User: The target is a MerR family transcriptional regulator from an Alphaproteobacteria bacterium: MIAFDELMRRFAELNAAELSRWVENRWVVPETATEEGGERWVFHEVDVARVELILDIRREFAVDDEALSLVLSLLDQVYSLRRQMRRLCDALEQQPPEIRDAIRRALPPASRET

The starting binder is a nanobody: EVQLVESGGGLVQPGGSLRLSCAASGSTSGNGLKAWYRQAPGKGRELVAGIEGLGYIDYADSVKGRFTISRDNAKNTLYLQMNSLRPEDTAVYYCAFARLNDWGLIEERYWGQGTLVTVSS

Structure prediction before any mutation:
Amino acid sequence: MIAFDELMRRFAELNAAELSRWVENRWVVPETATEEGGERWVFHEVDVARVELILDIRREFAVDDEALSLVLSLLDQVYSLRRQMRRLCDALEQQPPEIRDAIRRALPPASRET
Amino acid sequence: EVQLVESGGGLVQPGGSLRLSCAASGSTSGNGLKAWYRQAPGKGRELVAGIEGLGYIDYADSVKGRFTISRDNAKNTLYLQMNSLRPEDTAVYYCAFARLNDWGLIEERYWGQGTLVTVSS
């Protein structure tokens, strides 16, 4: 994990006002640590990867903040759904055969693909 | 073909720490899940922590706040930092890579040989 200033040094494109705005917009959600001087942000590896993603999207596509907000929201939703589906499938596999069979019977048949 | 080799297991006292490493050979790029599983004696394998995509992480509730998954894509290496270890964390820990479909479900999975972690006084 790293502090705000170290993150700024790692990415030459990044400035303090911009990173602060990303945190305020919840595009990056660091951990808040309580210390003697008050609260500060702590960035884990996933937060660093998030910052890099935002910089990459901006570099590759030249998008404005509105478009960037949408892309990040959609990515977050997609991965949240993927995680939930895996957890659901795992839970179903742990059920007794009777329960799994009842659930299978309650689902519609597989749709024909076109 | 993907091959995975775990290291860093051992015997540790309750409250101690260990860091597991998993070196991968072969392609692990693309739409996949890099994960640590564990299997205690007499139990099935359970997910401990997984990381997918551009840094989306999932932890088992029992380890959240104590374990940290991380990766170094340049070295093709996956890590698990285990802090505040408890006797119930005793298990064989497996590194895994899974290729996922568009729904995030596993299509293909590769396992390492496992590394034993024992937490005992």

Where do they meet?

Advisor: On target helices bearing an arginine cluster (R82, R83, R86, R87), hydrophobic residues including V46, L53, Y79 and M85, and acidic E45 and D76. Numbering is sequential along each chain, not an antibody scheme. Nothing here is measured in a lab: both structures and outcomes are computer predictions.

User: What does changing the binder's D to N at position 58, in CDR2, do?

Advisor: It brings a large predicted loss. D58 lies against target R83 and forms a salt bridge with R87, whereas the variant cannot be placed reliably. Asparagine is similar in size but neutral, so the charge probably matters.

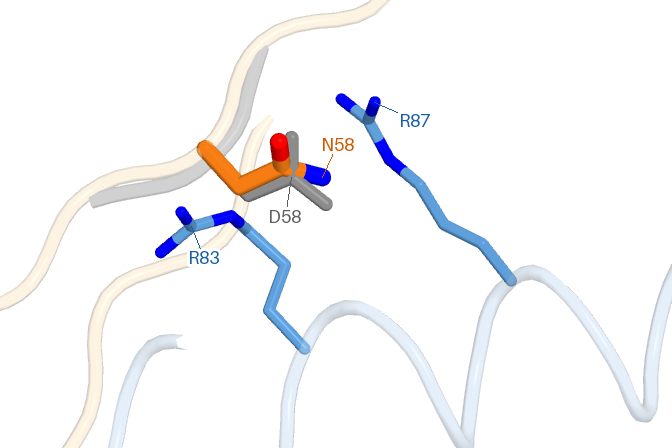
D to N at position 58, overlaid on the earlier pose near target R83 and R87, with the old side chain gray, the new orange and target residues blue. Each close-up shows one of several predicted models, with close polar atoms joined by dashes; the description keeps to bonds found in a majority of the models.

User: And Y to K at position 56, also in CDR2?

Advisor: That is a far poorer predicted binder. Y56 hydrogen-bonds to target R50 and D76 and rests against Y79. No dependable pose emerges with lysine, which plausibly suffers from losing the ring and adding positive charge near arginines.

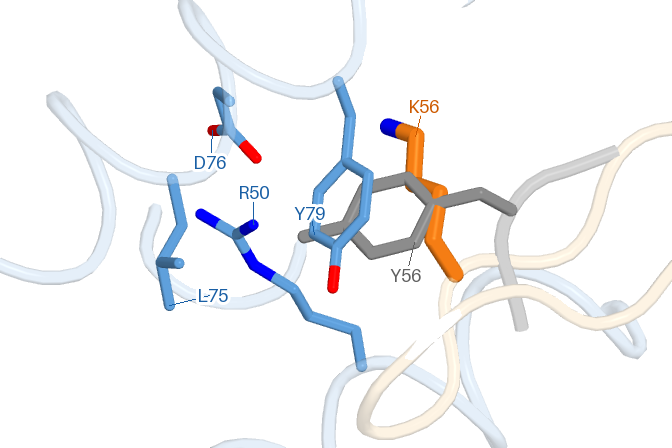
Y to K at position 56, with target R50, L75, D76 and Y79.

User: What about L to Y at position 33, in CDR1?

Advisor: The change is computed to be favorable, giving a new lead. Both residues lie against target R86, though an aromatic ring may suit arginine's flat, charged end better. Binder L54 also gains contact with target Y79, and binder R71 with target E45.

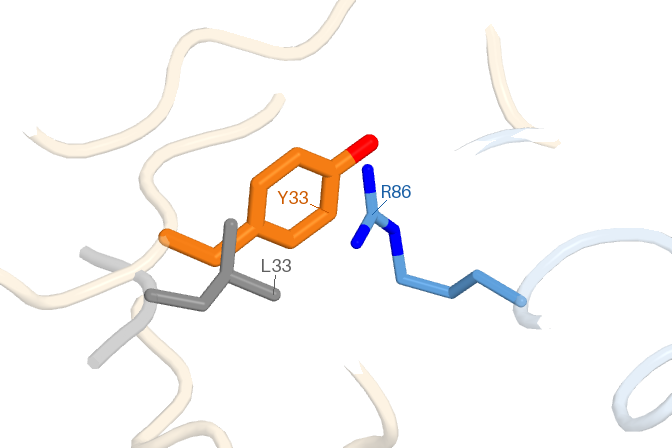
L to Y at position 33, with target R86.

User: How about Y to T at position 56 with L to Y at position 100, in CDR3?

Advisor: Together they give a large predicted loss. In the current lead, Y56 meets target R50, D76 and Y79, and L100 meets R86; the variant has no trustworthy placement. Removing Y56 is a likely cause, given the lysine trial, but the changes are not separated.

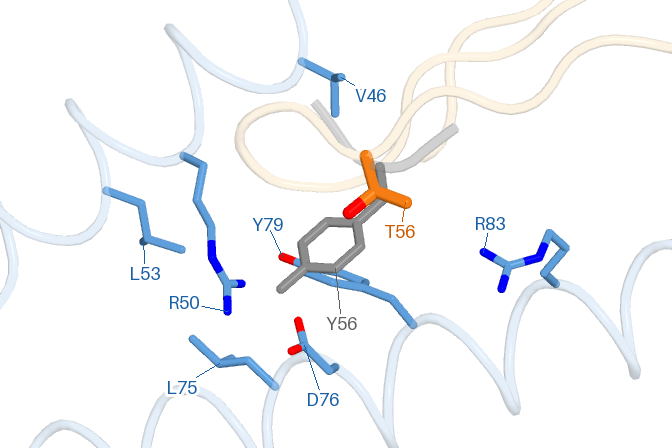
Y to T at position 56, with target residues including R50, D76 and Y79.

User: And L to Q at position 100 alone?

Advisor: Predicted binding is about the same, so leucine stays. Glutamine replaces packing against target R86 with a hydrogen bond. Binder Y33 also gains a bond to R86 while G104 loses its own, so the effects may cancel.

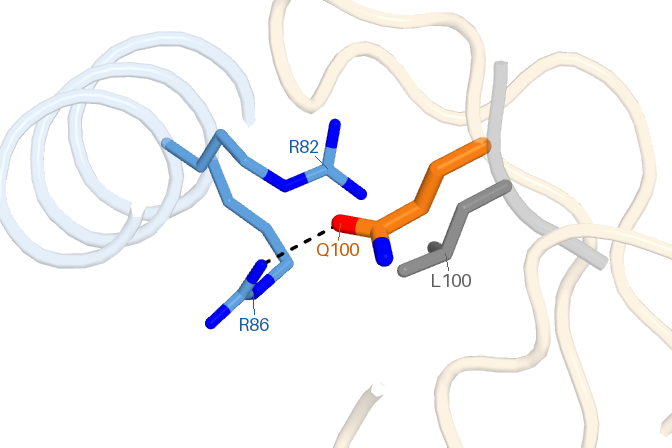
L to Q at position 100, with target R82 and R86.

User: What does L to N at position 54, in CDR2, do?

Advisor: It is computed to be unfavorable. Leucine touches target L53 and Y79. Asparagine keeps Y79 and hydrogen-bonds to it but loses L53, suggesting that the polar bond cannot replace the hydrophobic contact.

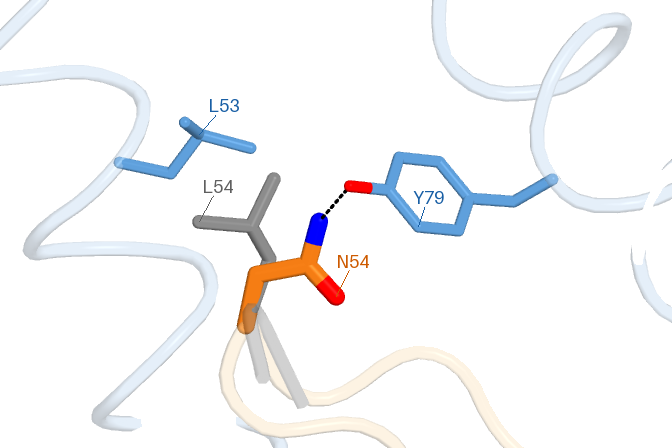
L to N at position 54, with target L53 and Y79.

User: What about Y to E at position 33 with I to Y at position 57, in CDR2?

Advisor: The pair is computed to be roughly neutral, and neither is kept. E33 adds a salt bridge to target R86. However, where I57 rests on target V46, Y57 only grazes E45, A49 and R83. Binder Y56 gains target L53 but loses its bond to R50, and binder L54 loses target Y79. A gain could be masking a loss.

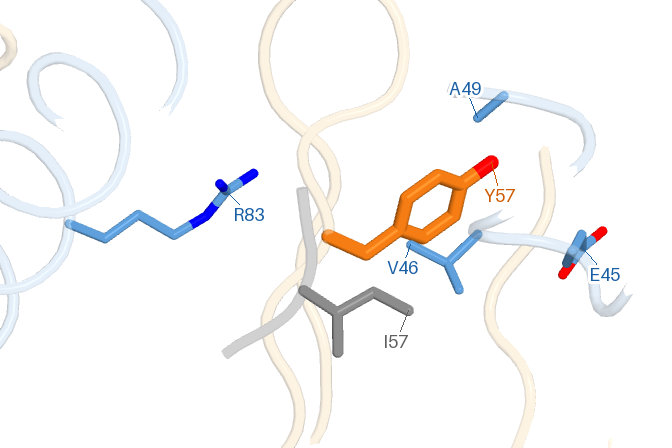
I to Y at position 57, with target E45, V46, A49 and R83.

User: And G to V at position 104, in CDR3?

Advisor: The variant is a much poorer predicted binder. G104 makes a backbone hydrogen bond with target R86, and valine leaves no convincing pose. The loop may need glycine's small size or backbone freedom.

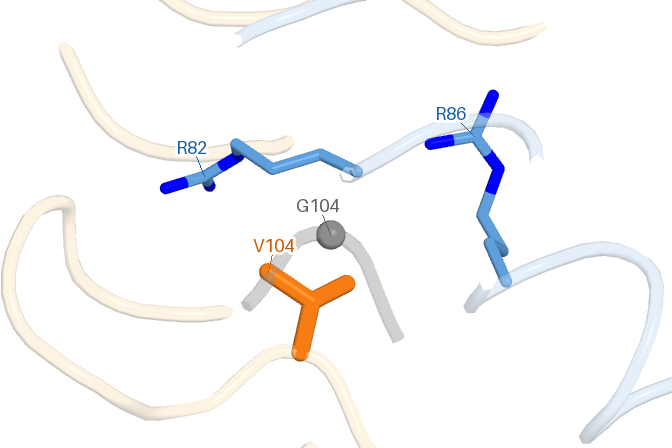
G to V at position 104, with target R82 and R86.

User: How does D to P at position 102, in CDR3, fare?

Advisor: The prediction hardly moves, and the current lead stands. Proline preserves the backbone hydrogen bond to target R82, although binder L54 and R71 lose packing contacts. The aspartate side chain therefore seems dispensable.

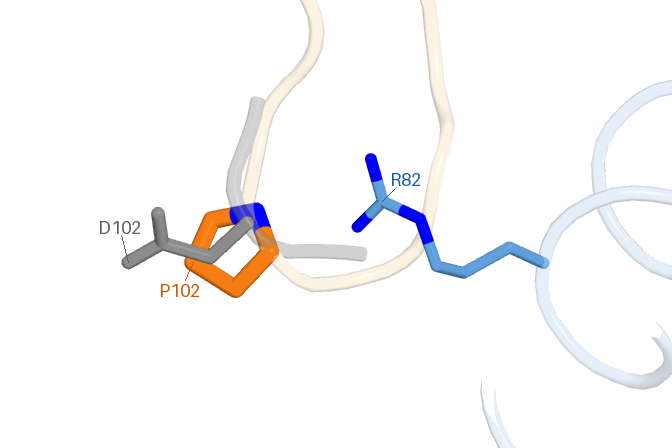
D to P at position 102, with target R82.

User: What about I to M at position 57?

Advisor: This is a predicted gain, and M57 joins Y33 in the current lead. Methionine keeps target V46 and also reaches E45, perhaps because it is longer and more flexible. Binder Y56 gains target L53, while framework S70 picks up E45 and R71 loses its contacts there, including a salt bridge.

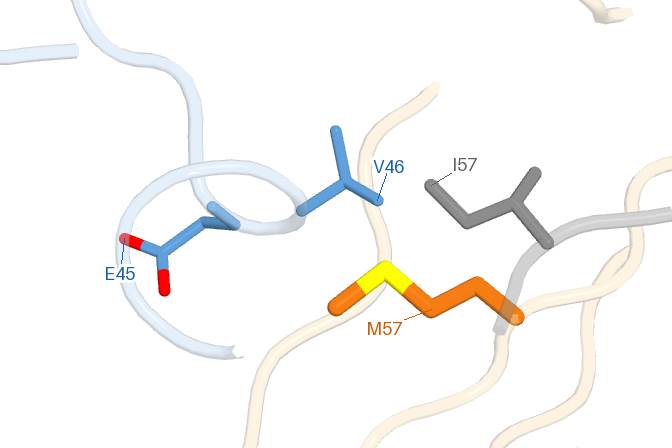
I to M at position 57, with target E45 and V46.

User: And Y to M at position 33 with L to I at position 105, in CDR3?

Advisor: The result is a better predicted binder, so both carry forward. M33 still lies against target R86, I105 still meets M85 and C89, and binder N31 gains a hydrogen bond to target R82. Such similar contacts explain little, and neither change can be credited alone.

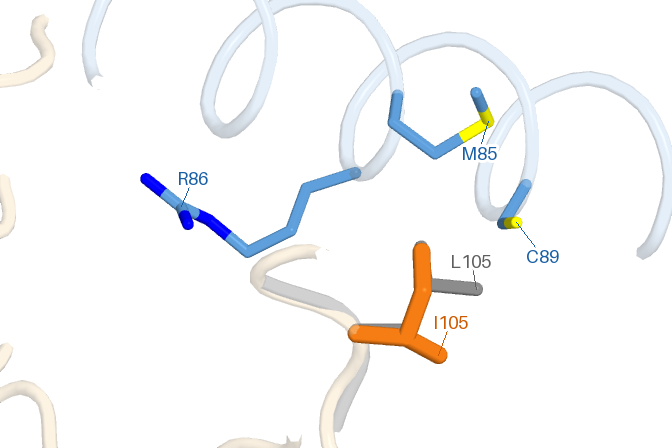
L to I at position 105, with target M85, R86 and C89.

User: What does L to T at position 100 do?

Advisor: It produces a predicted loss. Leucine now only brushes target R82 and R86, and threonine just R86. Elsewhere, binder N31 and E52 lose their polar links to R82, and L54 loses target L53. New links from binder Y37 and R109 to target D90 apparently do not compensate, so the harm may be indirect.

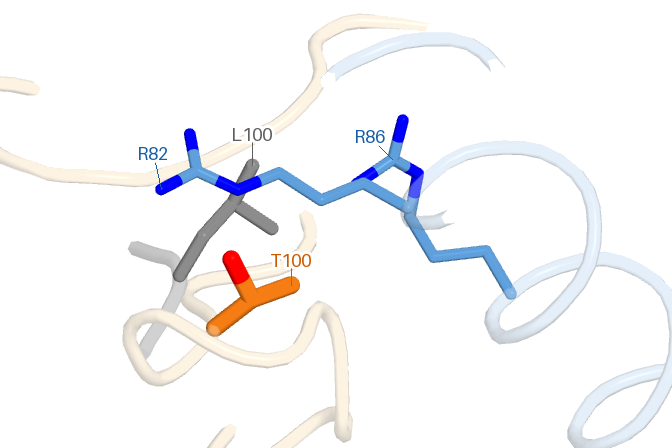
L to T at position 100, with target R82 and R86.

User: How about G to Y at position 104?

Advisor: That is computed to be strongly unfavorable. Tyrosine leans on target R82, but the backbone bond to R86 disappears. Binder N101 and D102 also lose their backbone bonds to R82, and I105 loses target M85. Despite a new bond from binder R45 to target Q94, the added bulk seems to unseat CDR3.

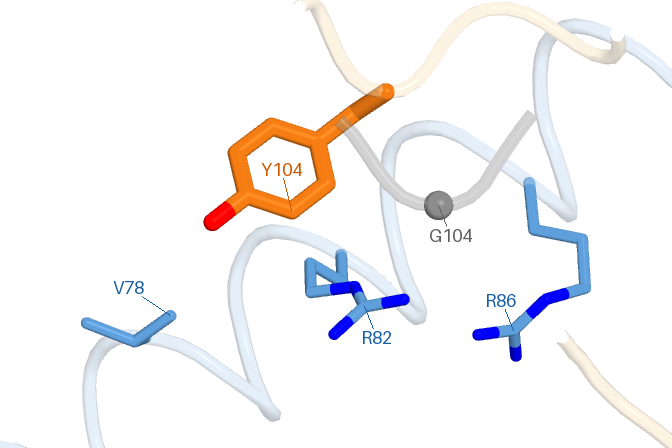
G to Y at position 104, with target V78, R82 and R86.

User: And M to T at position 57?

Advisor: A large predicted loss follows. Methionine sits against target E45 and V46, while threonine merely skims V46 and R83. Binder L54 loses target Y79 and Y56 loses L53, suggesting that the short, polar side chain loosens CDR2 packing.

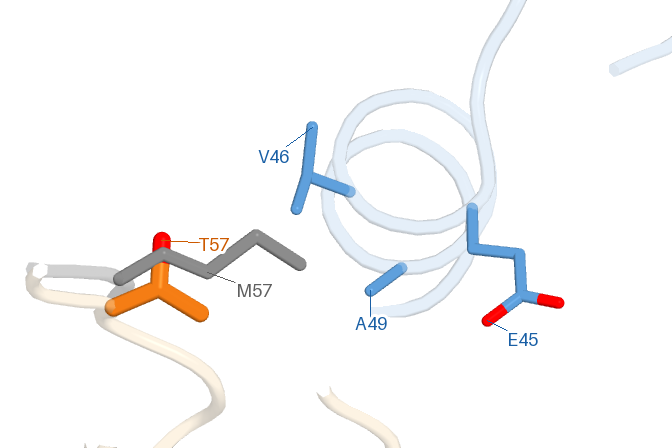
M to T at position 57, with target E45, V46 and A49.

User: What about L to F at position 54?

Advisor: It makes a poorer predicted binder. Phenylalanine keeps target L53 and Y79 and adds L75, but binder Y56 loses L53. The larger ring may crowd its neighbor, so an extra contact need not help.

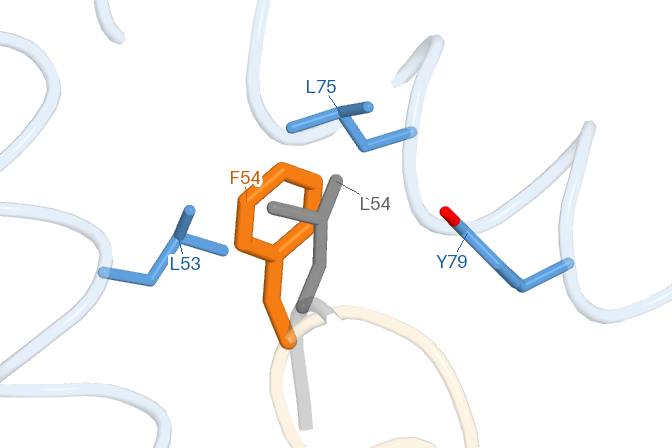
L to F at position 54, with target L53, L75 and Y79.

User: And G to L at position 104?

Advisor: The predicted loss is large. Like tyrosine, leucine trades the backbone bond with target R86 for contact with R82, while binder N101 and D102 lose their R82 bonds and I105 loses target M85. New bonds to target D90 and Q94 do not rescue it, again suggesting that this loop needs glycine.

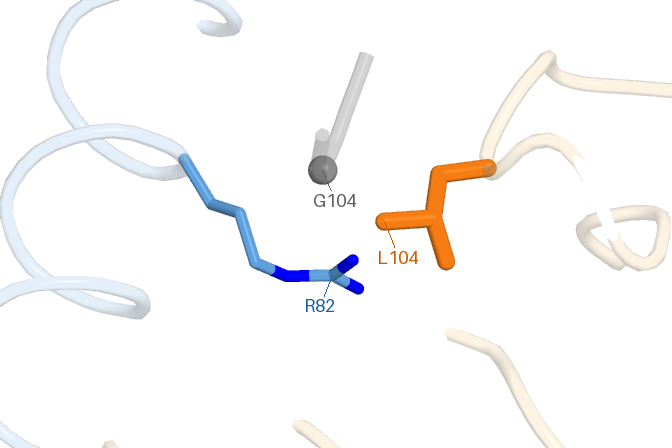
G to L at position 104, with the old binder overlaid on the new pose beside target R82.

User: Which design comes out best overall?

Advisor: The one carrying L to M at position 33, I to M at position 57 and L to I at position 105: EVQLVESGGGLVQPGGSLRLSCAASGSTSGNGMKAWYRQAPGKGRELVAGIEGLGYMDYADSVKGRFTISRDNAKNTLYLQMNSLRPEDTAVYYCAFARLNDWGIIEERYWGQGTLVTVSS

It is a far better predicted binder than the start, with moderate confidence in the modelled interface.

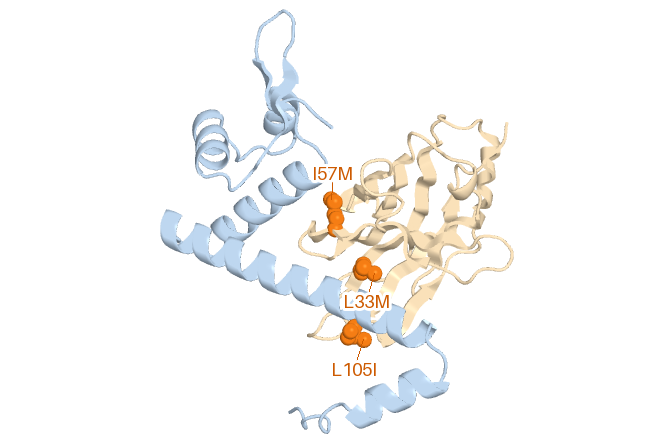
The final complex, with the target pale blue, the binder pale orange and side chains that differ from the start as orange spheres.

User: What does this target want from a binder?

Advisor: In CDR2, the predictions favor an acid at 58 facing target R87, tyrosine at 56 against D76 and Y79, a medium-sized hydrophobic leucine at 54 against L53 and Y79, and flexible methionine at 57 over E45 and V46. Binder E52 pairs with target R82 and R86, though no trial tests it.

In CDR3, they favor glycine at 104, with the loop's backbone bonding to target R82 and R86. Methionine at CDR1 position 33, on R86, and isoleucine at 105, on M85 and C89, are favored as a pair. Glutamine at 100 and proline at 102 are tolerated.

They argue against neutralizing 58, replacing the ring at 56, asparagine or phenylalanine at 54, threonine at 57 or 100, and bulk at 104.